The binder covers a largely nonpolar surface of a DUF2087 domain-containing protein from Cellulomonadaceae: a helical stretch rich in alanine and leucine near the N-terminus, a neighboring helix, and nearby loops. All structures and binding outcomes here come from computer prediction, and none from experiment.

Target sequence: MDPTADDARALARGASQLAALSQPDVAAVVASLPRRPGSTASLTEVATAAGLDIRAVGKAVARGRDAGVLRLEGDAVGLDPDGADRAVADLVARTPLGAALVERPELRAEAPYGMVHGVPSGEQAHALLQVVVEQLPREEMTEPQVTALLGHLGDDPVGLRRALVDAGLPWRTPDGSRYRRQDAA

Starting minibinder, 63 residues: MFYKKLIKASLFLVISLFSTNPKFSKKEKEEAFKKAKKLKKNGDPKGAYKFIKKSLKLLKKKS

Predicted structure:
């Protein structure tokens, strides 16, 4: 099994939704819709609000449906937040941190896209850092190696590395040149 | 809006794939991180999808 193919498939799906959203008519339709979840507008209402003729609305809605960003039931057009949420969930599930946090909703709030933003602080910081360490390989690593691996767990891998060291995770060799996971039981 | 979540999740997965691929240099990984950070702030769906497509081609080429 090639897990890279699944990663590429999730990314291609997300790219397809973003490509649809970048098209002017689709963007105009999306912008014209009520922002309340579940709200809809008729094709005629969308045409008026978006400044598009009804044929252009129909084509934009069809494209948005195919990409999973819009839905149409009868003549009622709405945002498809479930489609976008499913695409996001698929992407997050491909990340090690996102997969590890499926059963930890309190920690998921601290890593909302399967990635740590900045350096964890607050009540859940230590617990989140422990999960981060669990995603690292067990072999001893150099500082550049551990920093590179942390780059797929957070958007500030240097800061995250320092936070792990400050929390006692992972261990460092006495000369500070190597890193090893703390969770070795 | 909701597409910001999609941009963030997509860019994080791309960065994760670059970070774990030894065929990318440290400089290439740092440049990708920097570009992804800028695209996350901008919330630009066109820029994001172009970056994702380019990244997929590079990942396939170096796989």
């Amino acid at each position: 099994m090639d897990p890279t193919a699944d990663d590429a498939r999730a990314l291609a799906r997300g790219a397809s939704q973003l490509a649809a959203l970048s098209q002017p008519d689709v963007a105009a339709v999306v912008a014209s819709l009520p922002r309340r979840p579940g709200s809809t507008a008729s094709l005629t209402e969308v045409a008026t609000a978006a400044g598009l003729d009804i044929r252009a609305v129909g084509k934009a809605v069809a494209r948005g449906r195919d990409a999973g960003v819009l839905r149409l039931e009868g003549d009622a057009v709405g945002l498809d937040p479930d489609g976008a949420d499913r695409a996001v969930a698929d992407l997050v599930a491909r990340t090690p941190l996102g997969a590890a946090l499926v059963e930890r909703p309190e920690l998921r709030a601290e890593a909302p896209y399967g990635m740590v933003h900045g350096v964890p602080s607050g009540e859940q910081a230590h617990a989140l850092l422990q999960v981060v360490v669990e995603q690292l390989p067990r072999e001893e690593m150099t500082e550049p190696q551990v920093t590179a691996l942390l780059g797929h767990l957070g958007d500030d891998p240097v800061g995250l590395r320092r936070a792990l060291v400050d929390a006692g995770l992972p261990w460092r060799t006495p000369d500070g040149s190597r890193y090893r996971r703390q969770d070795a039981a | 809006m909701f597409y910001k979540k999609l941009i963030k999740a997509s860019l994080f997965l791309v960065i994760s794939l670059f970070s774990t691929n030894p065929k990318f240099s440290k400089k290439e990984k740092e440049e990708a991180f920097k570009k992804a950070k800028k695209l996350k702030k901008n919330g630009d769906p066109k820029g994001a999808y172009k970056f994702i497509k380019k990244s997929l081609k590079l990942l396939k080429k170096k796989s």

The binder's first helix makes most of the contacts, while its third lies along the target's A8 to S22. Each mutant is built on, and compared with, the best design so far: the incumbent.

## Mutant 1

Y3E, K5R and S16A together are far inferior by the score, and the binder has no reliable placement. In the incumbent, Y3 rests on the target's L21, K5 rests on its Y113, and S16 hardly reaches it. Putting a charge beside a leucine is a plausible cost.

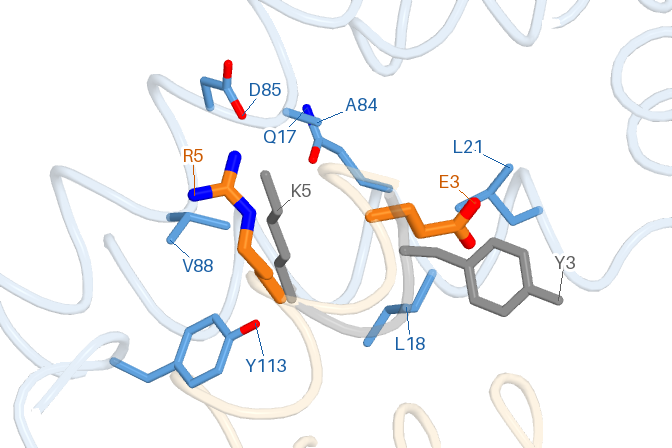
K5R and Y3E, overlaid on the earlier pose near target L21 and Y113, with old side chains gray, new ones orange and target residues blue. In every panel, a dashed line is a polar contact in that particular model; the text goes by what most predictions agree on, which may be fewer bonds.

## Mutant 2

F2I, L13I and F33E are expected to reduce affinity sharply, leaving the docking uncertain. F2 had packed against the target's L21, V69, L79 and A84, and L13 against its L11 and R94, while F33 had no consistent contact. Isoleucine branches close to the backbone and may fit these sites poorly.

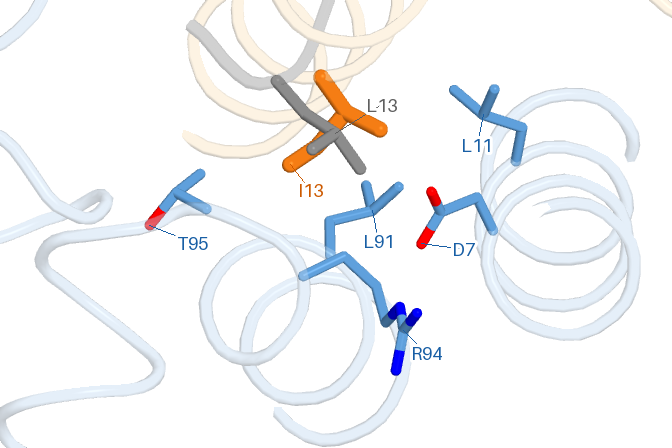
L13I with target L11, L91 and R94.

## Mutant 3

I7V with S19T is inferior by the score and gives no dependable pose. Valine shortens a side chain that packed on the target's L18, possibly loosening the fit. The binder's S19 had only grazed target H152.

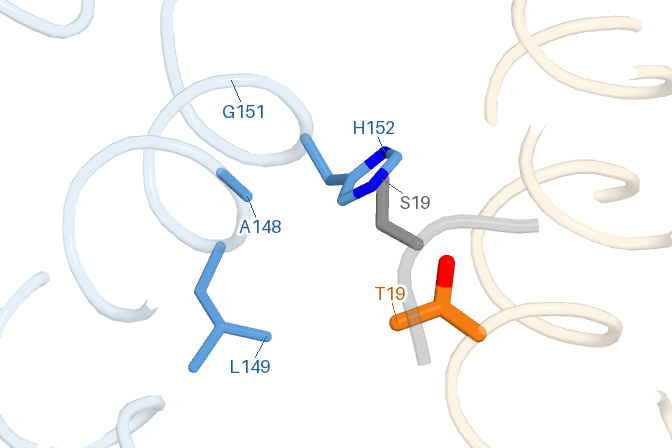
S19T with target A148 and H152.

## Mutant 4

M1S, K8F and Y49E are predicted to destabilize the complex severely, and no clear binding mode emerges. The original residues touched the target's R35, its Y113, and its A15, L18 and A19, respectively. That last patch offers a glutamate no compensating charge, which may contribute.

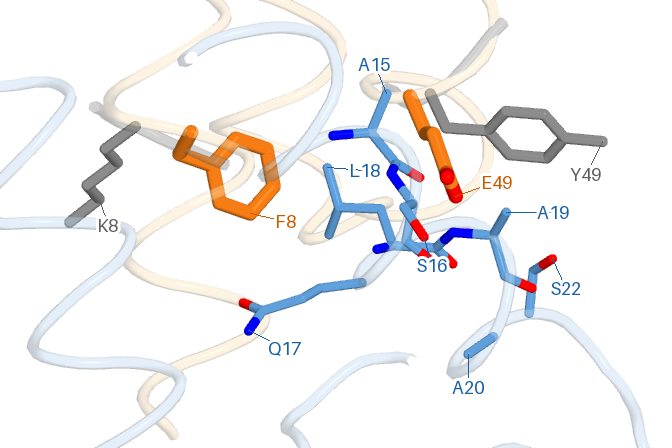
Y49E and K8F, overlaid on the earlier pose, with target A15, L18 and A19.

## Mutant 5

L6M, F12L and L13A score far below the incumbent, with the binder's position unresolved. All three alter nonpolar contacts: L6 with the target's G14, Q17, L18, A87 and V88; F12 with its Y113, M115 and H117; and L13 with its L11 and R94. The loss cannot be assigned to any one.

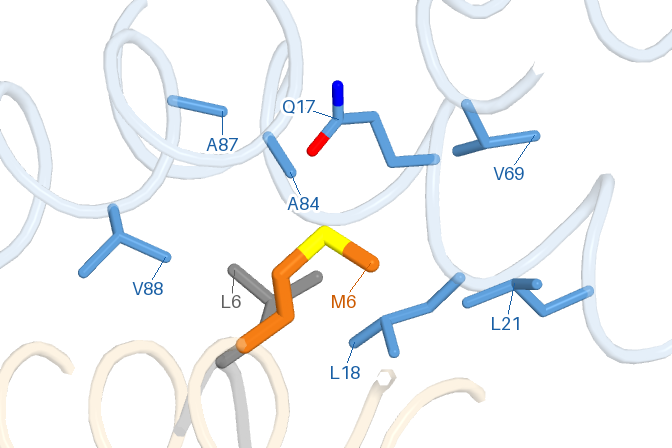
L6M with target Q17, L18 and V88.

## Mutant 6

K5F, A9E and I15Q bring a steep drop in expected affinity and no trustworthy pose. K5 had leaned on the target's Y113, while I15 had no stable partner. A9 sat against target L91, where a longer, charged side chain is probably hard to accommodate.

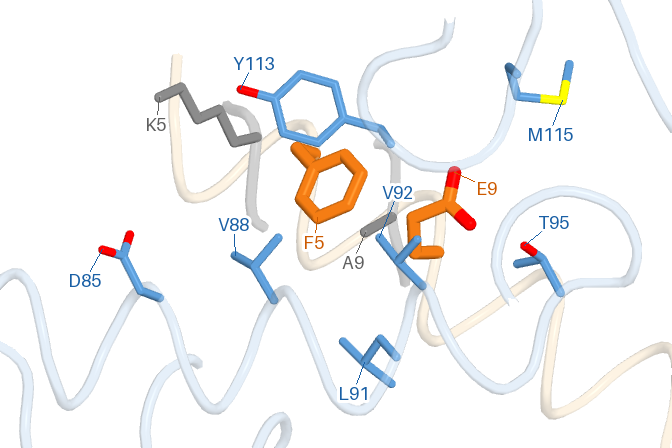
A9E and K5F with target V88, L91 and Y113.

## Mutant 7

Y3H, S10E and F33G are markedly inferior by the score, and the docking becomes unclear. Y3 had covered the target's L21, and S10 had brushed its L11, G14 and L91, an unpromising setting for a carboxylate. Glycine could also weaken the binder's second helix.

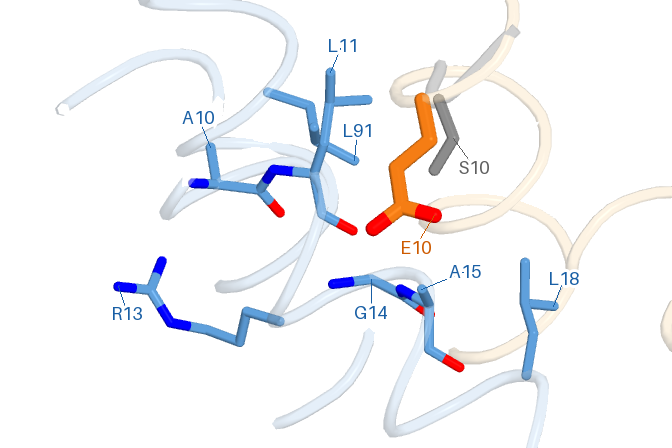
S10E, overlaid on the earlier pose, with target L11, G14 and L91.

## Mutant 8

S19Y with Y49A is predicted to stabilize the complex, and this mutant becomes the incumbent. Where serine barely reached the target's H152, tyrosine packs on both H152 and A148. A49 keeps the old tyrosine's contacts with target A15, L18 and A19, so a methyl group appears sufficient there.

Elsewhere, the binder's L13 gains the target's L91 and T95, and K53 gains its A15, while F2 loses its V69. The binder may be settling differently, though either substitution could be responsible.

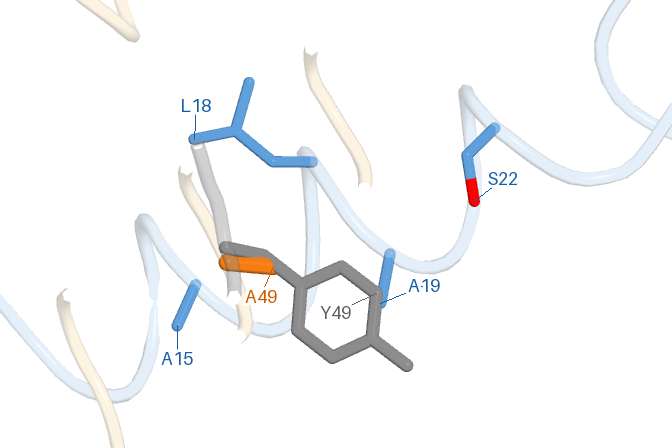
Y49A with target A15, L18 and A19.

## Mutant 9

A9L, L56V and L59V are expected to reduce affinity greatly and yield no convincing pose. A9 lay against the target's V88 and L91, L56 against its A8, L11 and A12, and L59 scarcely met its P3. Leucine may crowd the first site while valine underfills the second.

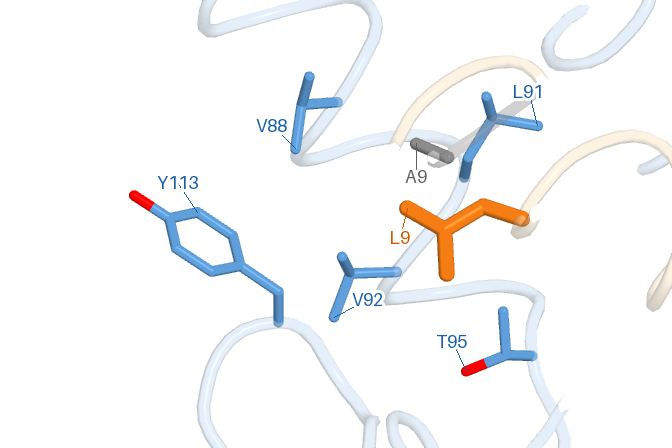
A9L with target V88 and L91.

## Mutant 10

K8M, F12N and L59R are far superior by the score, and all three carry forward in the new incumbent. M8 packs on the target's Y113, which lysine only skimmed. N12 keeps the contact with target M115 and adds a hydrogen bond to the Y113 backbone, something phenylalanine's side chain cannot do. R59 trades a glancing contact with target P3 for packing on T4 and a hydrogen bond to its backbone.

The binder's I15, L17 and F33 also gain the target's M115, L11 and P157, respectively, while L6 loses its G14. Satisfying backbone groups plausibly helps, but no substitution is tested alone.

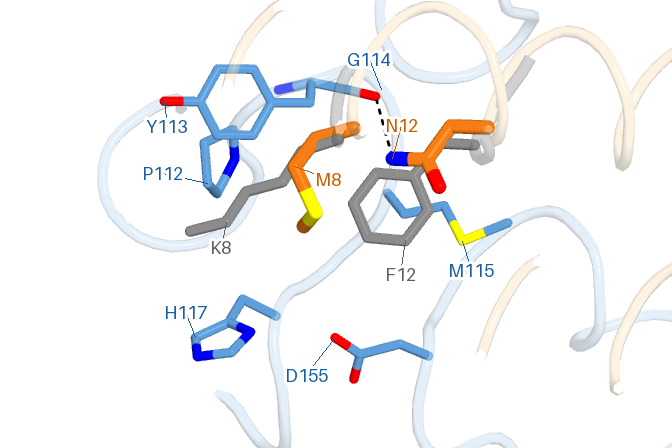
F12N and K8M with target Y113, G114 and M115.

## Mutant 11

Y3N, S10Y and F33Y strongly destabilize the predicted complex, leaving no well-defined pose. Asparagine offers the target's L21 less nonpolar surface than Y3 did, and F33 had packed on its G151, D155 and P157. Tyrosine may be too bulky where S10 lightly touched target L11, G14, L18 and L91.

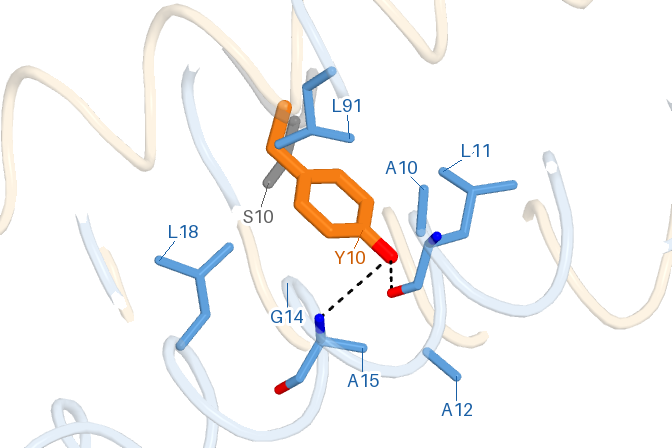
S10Y with target L11, G14, L18 and L91.

## Mutant 12

L6E, Y19D and K46P are much inferior by the score, with no credible docking. Acids replace L6, which packed on the target's Q17, L18 and V88, and Y19, which packed on its A148, G151 and H152. Burying those charges would probably be costly. K46 hardly touched target S22, but proline could distort the binder's helix.

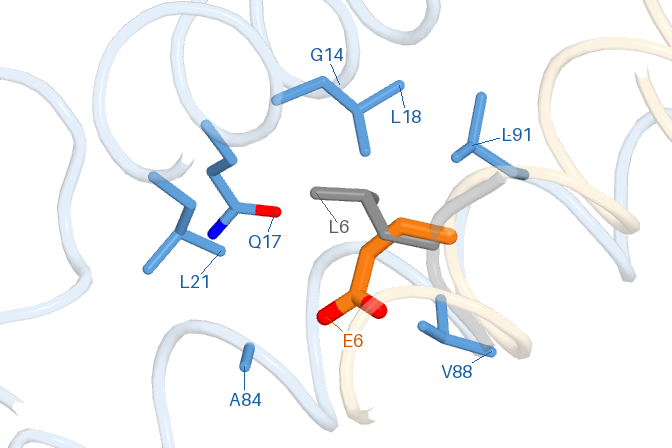
L6E with target Q17, L18 and V88.

## Mutant 13

F2Y with N12Q leaves expected affinity about unchanged, so the incumbent stays. Y2 keeps the target's L21 and A84, adds its V30, V69 and L79, and hydrogen-bonds to the A84 backbone. Q12 packs on target T95, G114 and M115, and its backbone hydrogen bond goes to H152 instead of Y113. The binder's I15 loses target M115, while K5, S16 and K37 gain contacts. The contacts do not explain why these additions bring no benefit.

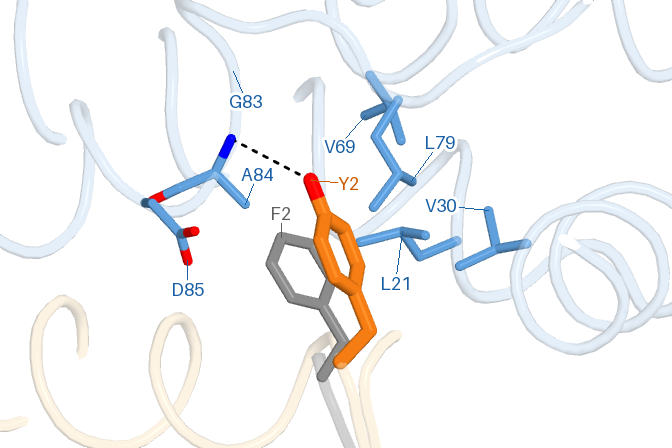
F2Y with target L21, V30, V69, L79 and A84.

## Mutant 14

S10A, I15V and Y19V are roughly level by the score and are not kept. A10 remains a light contact, and V15 retains the target's M115 and H152. V19 keeps target H152 but exchanges A148 and G151 for L149, suggesting that a ring is not essential here. The binder's K37 gains a hydrogen bond to the target's D155 backbone, while L17 loses its L11.

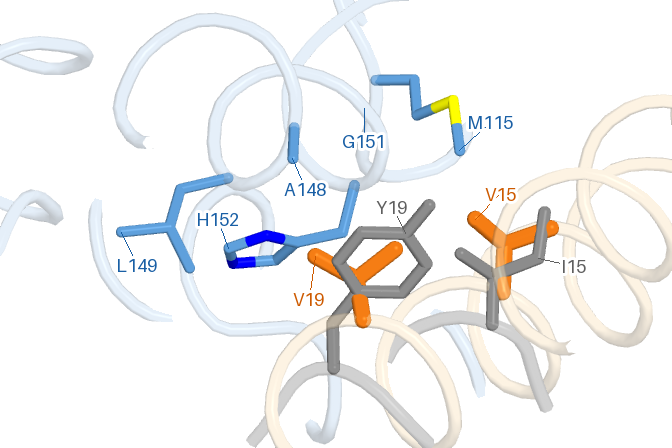
Y19V and I15V with target M115, L149 and H152.

## Mutant 15

A9R, P45I and L56K are expected to reduce affinity heavily, and the binder cannot be placed with confidence. P45 had rested on the target's L18 and S22. The other substitutions put long, positive side chains where A9 met target V88 and L91 and where L56 met A8, L11 and A12, a likely mismatch with both nonpolar patches.

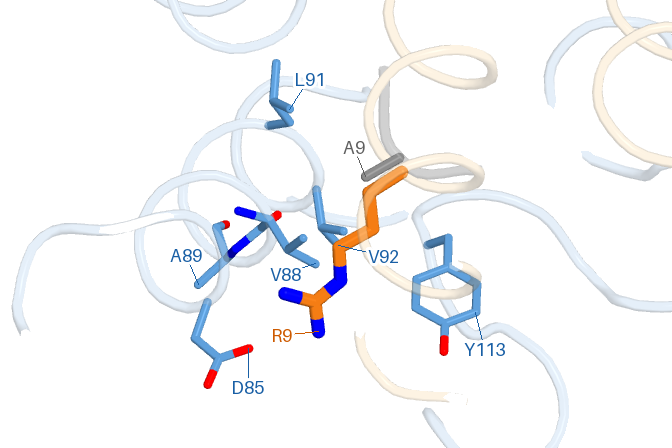
A9R, overlaid on the earlier pose, with target V88 and L91.

## Mutant 16

Y19F with A49D is predicted to destabilize the complex. F19 preserves the contacts with the target's A148, G151 and H152. D49 keeps only target A19, losing A15 and L18, while the binder's K53 loses target A15 and L56 loses target A12. This points to aspartate loosening the third helix's packing, although the missing tyrosine hydroxyl could also matter.

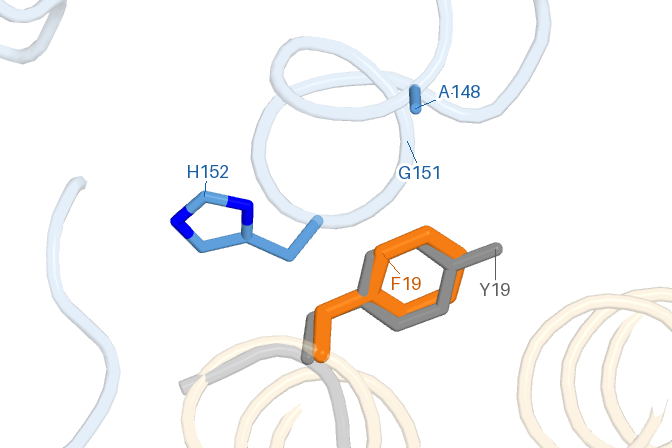
Y19F with target A148, G151 and H152.

## What the target wants

The best design is mutant 10, carrying K8M, F12N, S19Y, Y49A and L59R. It is far superior to the start by the score, and its predicted interface is confident.

Final sequence: MFYKKLIMASLNLVISLFYTNPKFSKKEKEEAFKKAKKLKKNGDPKGAAKFIKKSLKLRKKKS

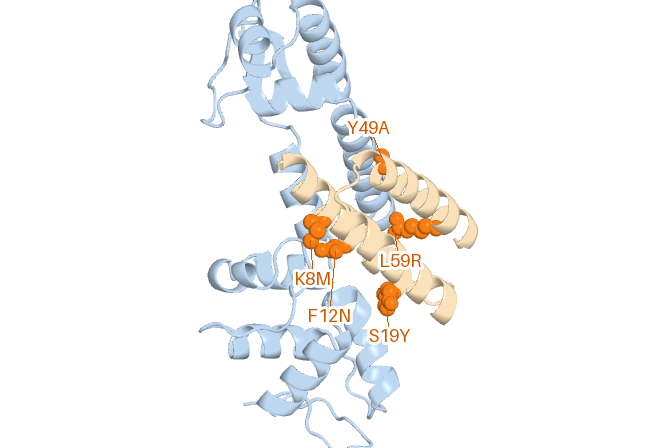
The final complex, with the target pale blue, the binder pale orange and side chains that differ from the start as orange spheres.

The predictions favor a nonpolar core. The binder's L6, I7, L13, V14, I52 and L56 cover the target's L11, L18, V88 and L91, with aromatic rings at binder positions 2 and 3 against target L21. Small residues suit the binder's positions 9, 10 and 49: alanine at 9 and 49, and serine or alanine at 10.

Around that core, the predictions favor methionine at binder position 8 against target Y113, and an uncharged packing side chain at 19, such as tyrosine or valine, against target H152. An amide at 12 and arginine at 59 supply hydrogen bonds to the target's backbone.

The changes to avoid are charges at binder positions 3, 6, 9, 10, 19, 49 and 56, and extra bulk at 9 and 10. Every mutant combines substitutions, so these preferences are inferences from patterns in the predictions.